# Shaping a nanobody against a four-helix bundle protein

A glutamate stands near the start of a helix, just beyond a short loop, in a four-helix bundle protein from the bacterial candidate phyla. That protein is the target here, and the binder is a 124-residue nanobody. Nothing is measured experimentally: all structures and effects on binding are computational predictions.

Target sequence: MATVRQFEDLLAWKKSRELVSKVYKAFSGCKDYGFRDQIQRASVSIMSNIAEGFESGTRQEFLNYLYIAKGSAGEVRAQLYAAFDIGYLNIETFKYLNGLATECSRLVASFIKSLKTSELSGLQHKKEKSKKELEREELDQHIKRILEDSKKQPPQTS

Starting nanobody: QVQLQESGGGLEQAGDSLRLSCAASGLTFSNYAMGWFRQAPGKEREFVAYIILNLDLTYYTNSVKGRFTISRDNAKNTVYLQMNSLKPEDTAVYYCARQTRLRDSSDVESYAYWGQGTQVTVSS

Modelled complex:
Amino acid sequence: MATVRQFEDLLAWKKSRELVSKVYKAFSGCKDYGFRDQIQRASVSIMSNIAEGFESGTRQEFLNYLYIAKGSAGEVRAQLYAAFDIGYLNIETFKYLNGLATECSRLVASFIKSLKTSELSGLQHKKEKSKKELEREELDQHIKRILEDSKKQPPQTS
Amino acid sequence: QVQLQESGGGLEQAGDSLRLSCAASGLTFSNYAMGWFRQAPGKEREFVAYIILNLDLTYYTNSVKGRFTISRDNAKNTVYLQMNSLKPEDTAVYYCARQTRLRDSSDVESYAYWGQGTQVTVSS
């Protein structure tokens, strides 16, 4: 139920696995090999960093890997816009992949939030935080409160 | 040269099933769609279904959702439209089309290659 025993059980990892599969398939016919290699590697980086973080042994190391995974999800999203604009993707494939990458980012961010506010069962032993880590967490909580006080997320339309 | 040939049209009764085929030659492998469109007498050509060739993403107009299925044979460059639970409103000339503009795959204007059409008639 609330116990996570392996990284395969993480929703963020499952979604990243799905994203990787679809990115590779969508770009299998792309002849811009440099672009293709870049977006495919960025997508794999999401699932790899989630798994490495889970296996790392401390909560703080896990958080560090999750931030890298979140950054890689952002990289995939940016590259999907580029691919659409330069004509490598139709609108349907762009929307589909962008939706998957956005969901990856959301799930990673949600998991980061959970690790900061509670400990998950089944994680390896973690440890003590430095003063700088504690100061960063305080800053993150301040930012989170500011965002919650602004109260709403705009609908996703320009 | 891209060539599209539809087959499988005919006269059916309401509730029956029919499968249309679209053989395509000269296809370029890509993220483009293959689509089925239809045109009833006195109406404009309307979107029925499309499939994106790399990911096999499929989309349907609301009036056929759950009744029609678009699919393709990976080896043959052939696209199918399985039409179940046919209704008199499905009566139309059905066109297979190949998308050439990576925009809205339900938009007739994104398709430049069209078959000759095959008549489907559904009587009550």
């Amino acid at each position: 139920m609330a116990t996570v025993r392996q990284f395969e059980d993480l929703l963020a990892w499952k979604k990243s696995r799905e994203l990787v599969s679809k990115v590779y398939k969508a770009f299998s016919g792309c002849k811009d090999y440099g672009f293709r290699d870049q977006i495919q590697r960025a997508s794999v980086s999401i699932m790899s960093n989630i798994a490495e973080g889970f296996e790392s042994g401390t909560r703080q190391e896990f958080l560090n890997y999750l931030y890298i995974a979140k950054g890689s999800a952002g990289e995939v999203r940016a590259q999907l816009y580029a691919a659409f604009d330069i004509g490598y993707l139709n609108i349907e494939t762009f929307k589909y992949l962008n939706g998957l990458a956005t969901e990856c980012s959301r799930l990673v961010a949600s998991f980061i939030k959970s690790l900061k506010t509670s400990e998950l069962s089944g994680l390896q032993h973690k440890k003590e935080k430095s003063k700088k880590e504690l100061e960063r967490e305080e800053l993150d909580q301040h930012i989170k409160r500011i965002l919650e006080d602004s109260k709403k997320q705009p609908p996703q339309t320009s | 040269q891209v060539q599209l040939q539809e087959s499988g049209g005919g006269l059916e009764q309401a509730g029956d099933s029919l499968r249309l085929s679209c053989a395509a030659s000269g296809l370029t492998f890509s993220n483009y769609a293959m689509g089925w469109f239809r045109q009833a007498p006195g109406k404009e050509r309307e979107f029925v279904a499309y499939i994106i060739l790399n990911l096999d993403l499929t989309y349907y107009t609301n009036s056929v959702k759950g009744r029609f299925t678009i699919s393709r044979d990976n080896a043959k460059n052939t696209v199918y439209l399985q039409m179940n639970s046919l209704k008199p409103e499905d009566t139309a000339v059905y066109y297979c089309a190949r998308q050439t503009r990576l925009r809205d795959s339900s938009d007739v204007e994104s398709y430049a290659y069209w078959g000759q059409g095959t008549q489907v008639t559904v009587s009550s």

Numbering is sequential along each chain, rather than by an antibody scheme. The target's glutamate, E92, initially takes hydrogen bonds from binder Y50 and S105. Binder L55 and L57 lie against target Y96, while binder N31 and L102 meet the loop from G87 to N90. Each mutant is compared with the parent, the best design so far, and every mutation is in the binder.

## 1. Q99R

Q99, in CDR3, only grazes target N90. The Q99R variant is predicted to lose affinity and is discarded. It cannot be placed reliably on the target, so contacts offer no explanation, though the longer, charged arginine may be hard to accommodate.

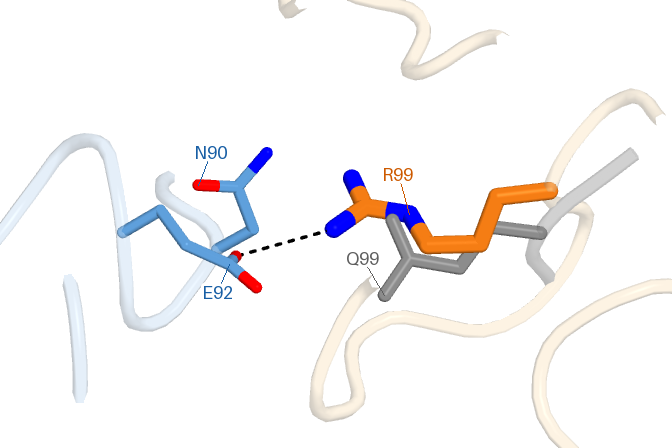
Q99R beside target N90 and E92, with the old side chain gray, the new one orange and target residues blue. The close-ups each come from a single predicted structure, whose polar contacts are dashed; the discussion ignores those that don't recur across predictions.

## 2. F29W

F29, in CDR1, makes only glancing contact with target S28. The F29W variant is a keeper, predicted to bind better, and becomes the parent. Tryptophan rests against target A26 and G29. Alanine and glycine leave the backbone accessible, and the larger flat ring probably covers this surface more fully.

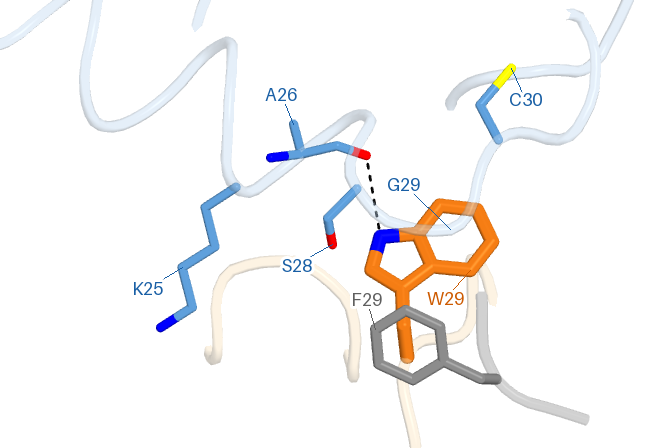
F29W with target K25, A26, S28, G29 and C30.

## 3. L102Q

In the parent, L102 of CDR3 leans on target N90. With L102Q, the nanobody is expected to bind much more strongly, and the mutation is carried forward.

Glutamine hydrogen-bonds to the backbone of target F84 and L89 and lies against F84 and N90, while its own backbone bonds to that of I91. Its amide probably satisfies main-chain groups that leucine cannot. Elsewhere, binder W29 reaches target C30 and binder N31 engages A26, whereas binder Y50, I52 and Y59 give up contacts with E92.

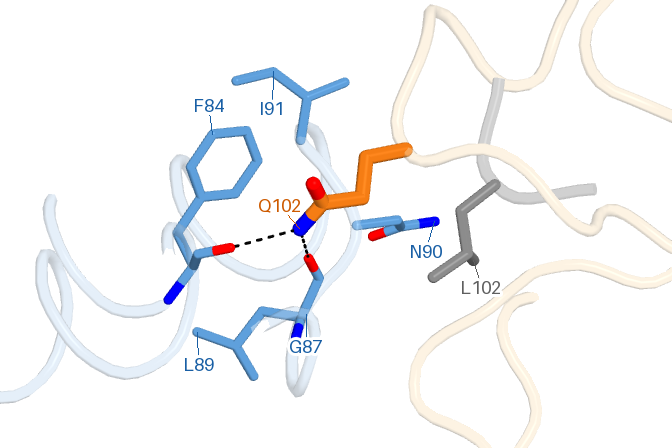
L102Q with target F84, G87, L89, N90 and I91.

## 4. A33L/L55F

A33, in CDR1, brushes target N90, while L55, in CDR2, nestles among target K22, K25, A26, Y96 and L97. The A33L/L55F change is predicted to hurt binding badly, and the parent stands. No dependable complex emerges. Both side chains grow, so crowding is plausible, but neither can be singled out.

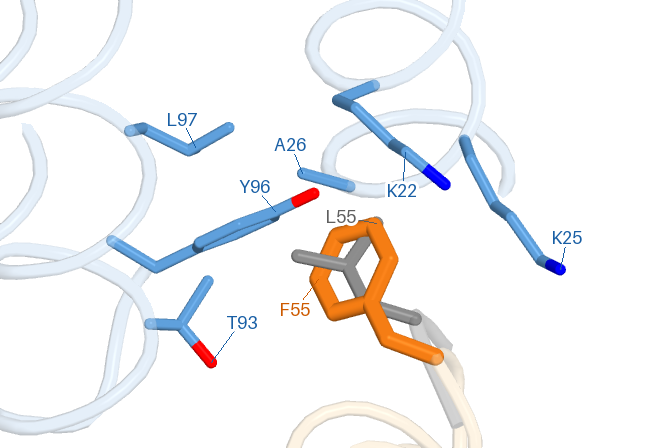
L55F with target K22, K25, A26, T93, Y96 and L97.

## 5. Y32P/N54Q

Y32, in CDR1, hydrogen-bonds to the backbone of target G87 and covers L89 and N90. N54, in CDR2, bonds to the backbone of target A26. Once the binder acquires Y32P/N54Q, the complex is predicted to be far less stable, and the pair is rejected.

Proline makes no lasting contact, and binder W29 and N31 lose contacts with target C30 and A26, respectively. Q54 bonds to target T93 and the Y88 backbone and touches L89, and binder L55 reaches T93. Losing the tyrosine probably outweighs these additions, although the mutations are not separated.

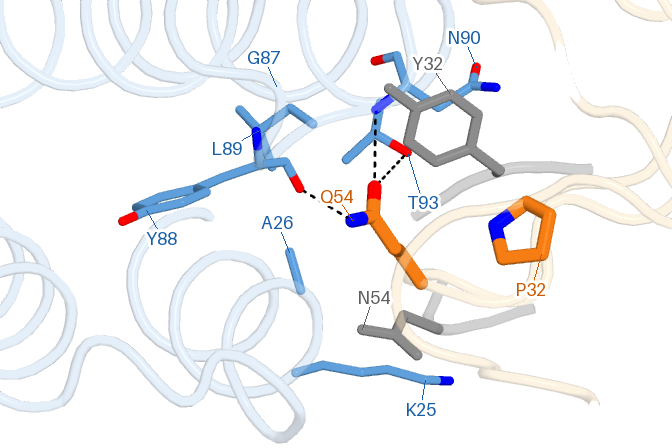
Y32P/N54Q with target A26, G87, Y88, L89, N90 and T93.

## 6. I52E/N54K

I52, in CDR2, skims target N90, E92 and T93, and N54 bonds to the A26 backbone. For the I52E/N54K variant, the modelled interface binds better, making this the new parent.

E52 hydrogen-bonds to target T93, whose hydroxyl suits a carboxylate. K54 lays its chain against target A26 and L89 and bonds to the Y88 backbone, while binder N31 lets go of A26 and Y88. Binder D56 gains a salt bridge with target K25, and L55 reaches T93. The benefit plausibly comes from this rearranged network, and neither mutation can claim it alone.

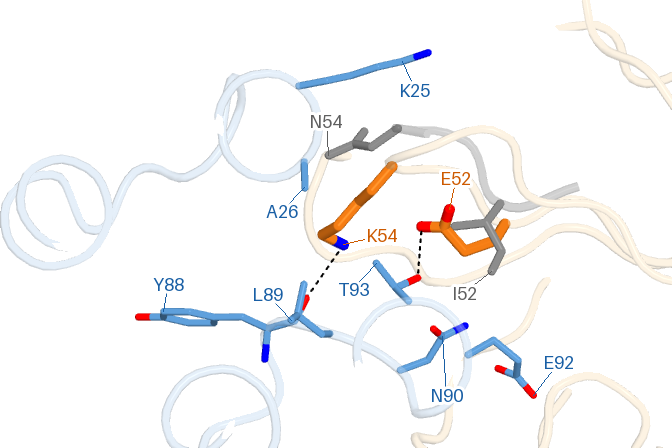
I52E/N54K with target K25, A26, Y88, L89, E92 and T93.

## 7. W29L/D104N

W29 now hydrogen-bonds to the backbone of target A26 and spreads across F27, G29, C30 and Y88. D104, in CDR3, sits near the like-charged target E92. The W29L/D104N variant is predicted to lose a great deal of affinity and is set aside. Its placement is uncertain. Asparagine should ease the repulsion, but any such benefit may be swamped by losing tryptophan's broad face and ring NH.

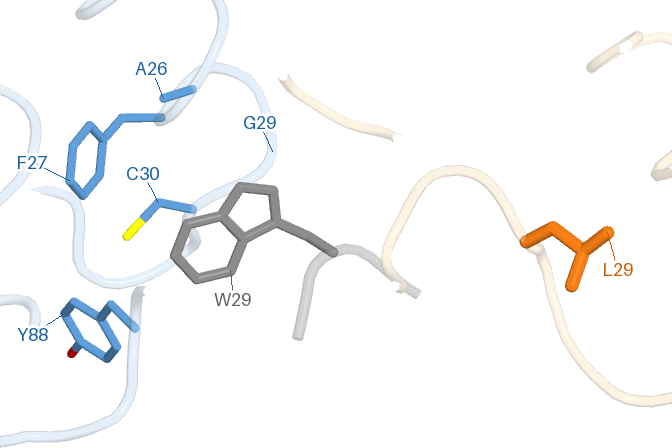
W29L with target A26, F27, G29, C30 and Y88, the variant laid onto the parent's pose.

## 8. W29L/L55P

W29 covers the target patch around G29, and L55 touches target K22, K25, A26, T93, Y96 and L97. The W29L/L55P variant is one to drop, as it is predicted to bind far worse. No trustworthy binding arrangement is found. The mutations shrink both of these nonpolar contact residues, and proline may also distort CDR2, but their shares of the loss are unknown.

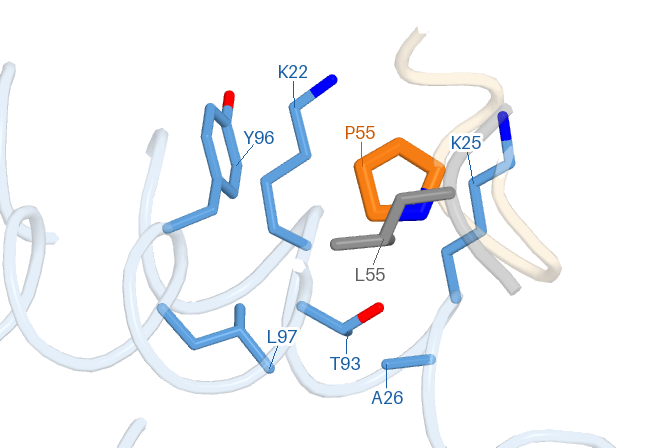
L55P with target K22, K25, A26, T93, Y96 and L97, the variant superposed on the parent's pose.

## 9. W29F/L55I

The same residues, W29 by target G29 and L55 between target K25 and Y96, receive more conservative replacements. Edited by W29F/L55I, the binder is expected to bind much less strongly, so the parent remains. The model again settles on no clear position. Phenylalanine lacks the ring NH, and isoleucine branches closer to the backbone than leucine, so both shape and hydrogen bonding may suffer.

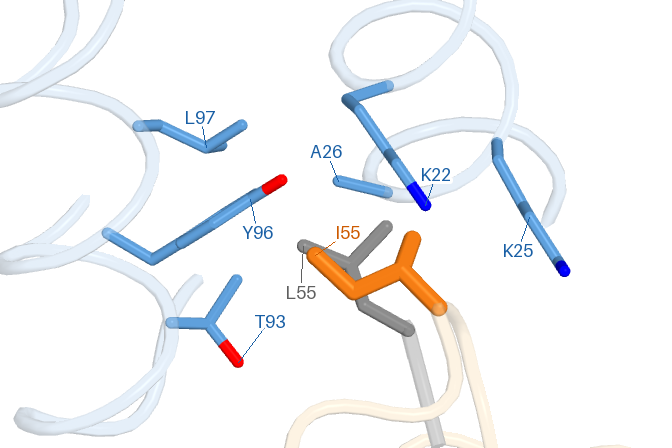
L55I with target K22, K25, A26, T93, Y96 and L97.

## 10. R101K/V108I

R101 and V108, both in CDR3, have no persistent contact with the target. The R101K/V108I change is predicted to help binding, and both mutations join the parent. Neither new residue holds a contact either, so the interface does not explain the gain. An indirect effect on the loop's conformation is possible.

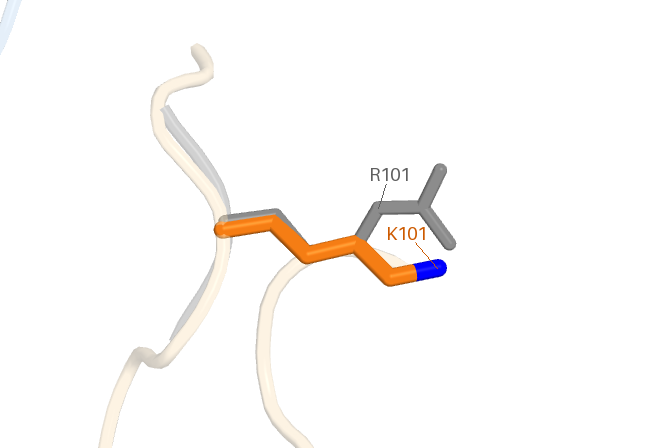
R101K, with no target residue near enough to be drawn.

## 11. L57I

L57, in CDR2, rests on target Y96. With L57I, the complex is predicted to be about as stable as before, and leucine is retained. Isoleucine meets the same tyrosine, which suggests that this contact accepts either branching pattern.

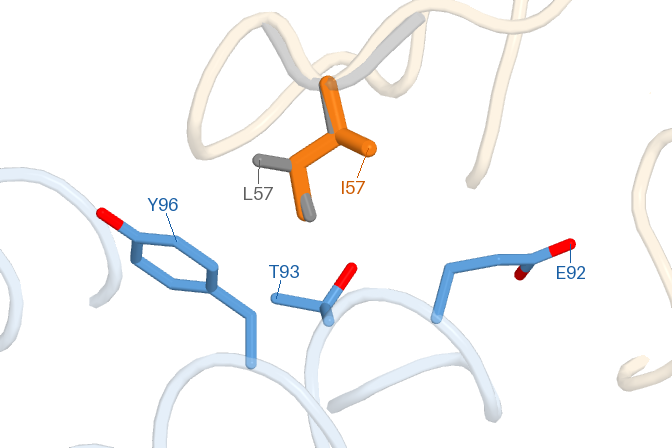
L57I with target E92, T93 and Y96.

## 12. W29F/Q102P

W29 bonds to the backbone of target A26, and Q102 to that of target F84 and L89. For W29F/Q102P, the computed interface binds worse, and the mutant is not kept.

F29 still touches target F27, G29, C30 and Y88 but forms no bond to A26. P102 keeps the N90 contact and the backbone bond with I91, yet loses the links to F84 and L89. Binder K54 also leaves target L89. Since much of the packing survives, the missing side-chain hydrogen bonds are a likely cause.

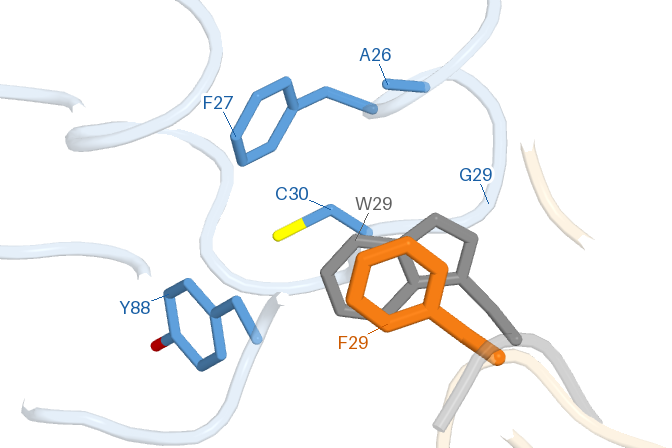
W29F with target A26, F27, G29, C30 and Y88.

## 13. W29F/K54S

Alongside W29 and its patch around target G29, K54 spans target A26 and L89 and bonds to the Y88 backbone. The W29F/K54S variant loses affinity in the prediction, leaving the parent unchanged. F29 touches only target G29 and C30, and S54 only A26. Serine seems too short to reach Y88 and L89, though the smaller ring at position 29 could account for the loss by itself.

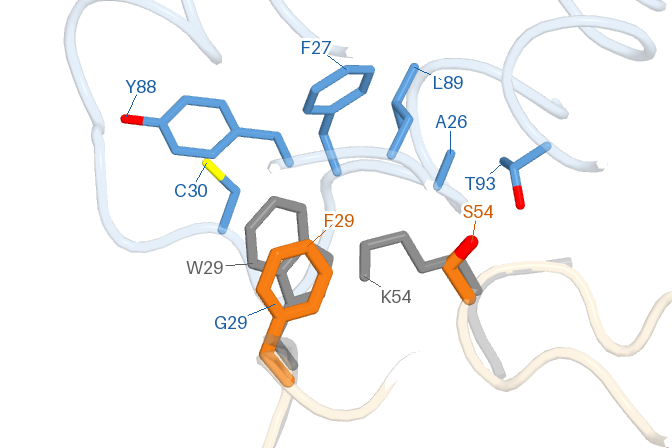
W29F/K54S with target A26, F27, G29, C30, Y88 and L89.

## 14. Y32I

Y32 lies over target L89 and N90 and bonds to the G87 backbone. The Y32I variant, predicted to bind far worse, is dropped. Isoleucine retains only N90, and although binder Q102 picks up target G87, K54 loses L89. This single mutation suggests that tyrosine's reach, ring and hydroxyl supply something a shorter hydrophobic residue cannot, in keeping with Y32P/N54Q.

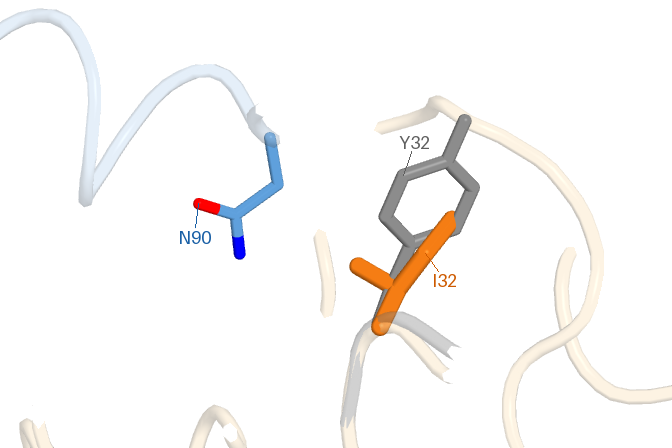
Y32I beside target N90, with the parent laid onto the new pose.

## 15. W29S

W29 bonds to the backbone of target A26 and covers F27, G29, C30 and Y88. Given W29S alone, the nanobody is expected to bind much less strongly, and tryptophan stays. Serine keeps no stable contact. Binder K54 also loses target Y88 and L89, and binder E52 no longer presses against T93, so the tryptophan probably helps hold CDR2 in position against the target as well.

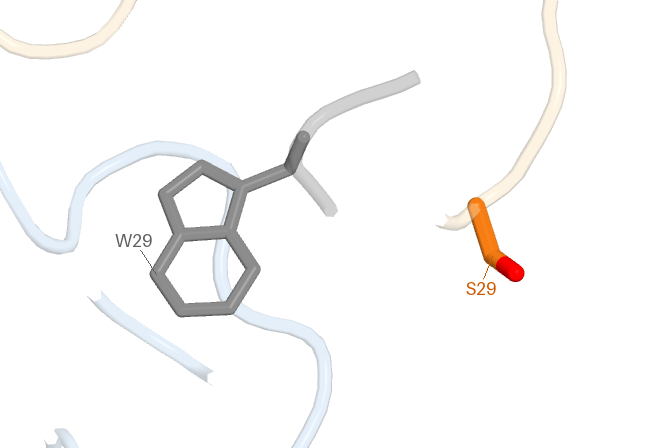
W29S with the parent laid onto the new pose and no target residue close enough to draw.

## The resulting design and what the target favors

The best design is mutant 10, which carries F29W/I52E/N54K/R101K/L102Q/V108I. It is predicted to bind far better than the starting nanobody, and its interface is modelled with confidence.

Final nanobody: QVQLQESGGGLEQAGDSLRLSCAASGLTWSNYAMGWFRQAPGKEREFVAYIELKLDLTYYTNSVKGRFTISRDNAKNTVYLQMNSLKPEDTAVYYCARQTKQRDSSDIESYAYWGQGTQVTVSS

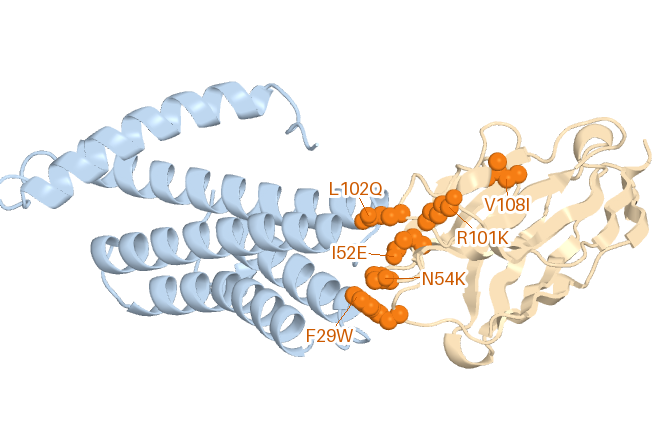
The final complex, with the target pale blue, the binder pale orange and side chains that differ from the start as orange spheres.

The predictions favor side chains that both cover the target's surface and hydrogen-bond to its exposed backbone. Single mutations support this at three binder positions: tryptophan at 29, against target A26 to C30 and Y88; tyrosine at 32, along G87 to N90; and glutamine at 102, reaching F84 and L89.

In CDR2, the modelled interface favors leucine at 55, between target K25 and Y96, and accepts leucine or isoleucine at 57. Binder E52 and K54, favored as a pair, provide a partner for target T93 and a long chain that reaches the Y88 backbone. Binder D56 pairs with target K25, while Y50 and S105 attend E92. K101 and I108 are also preferred together, for reasons the contacts do not reveal.

The predictions argue against smaller residues at 29, proline or isoleucine at 32, and arginine at 99. Replacing L55 also looks risky, although each replacement is tested only alongside another mutation.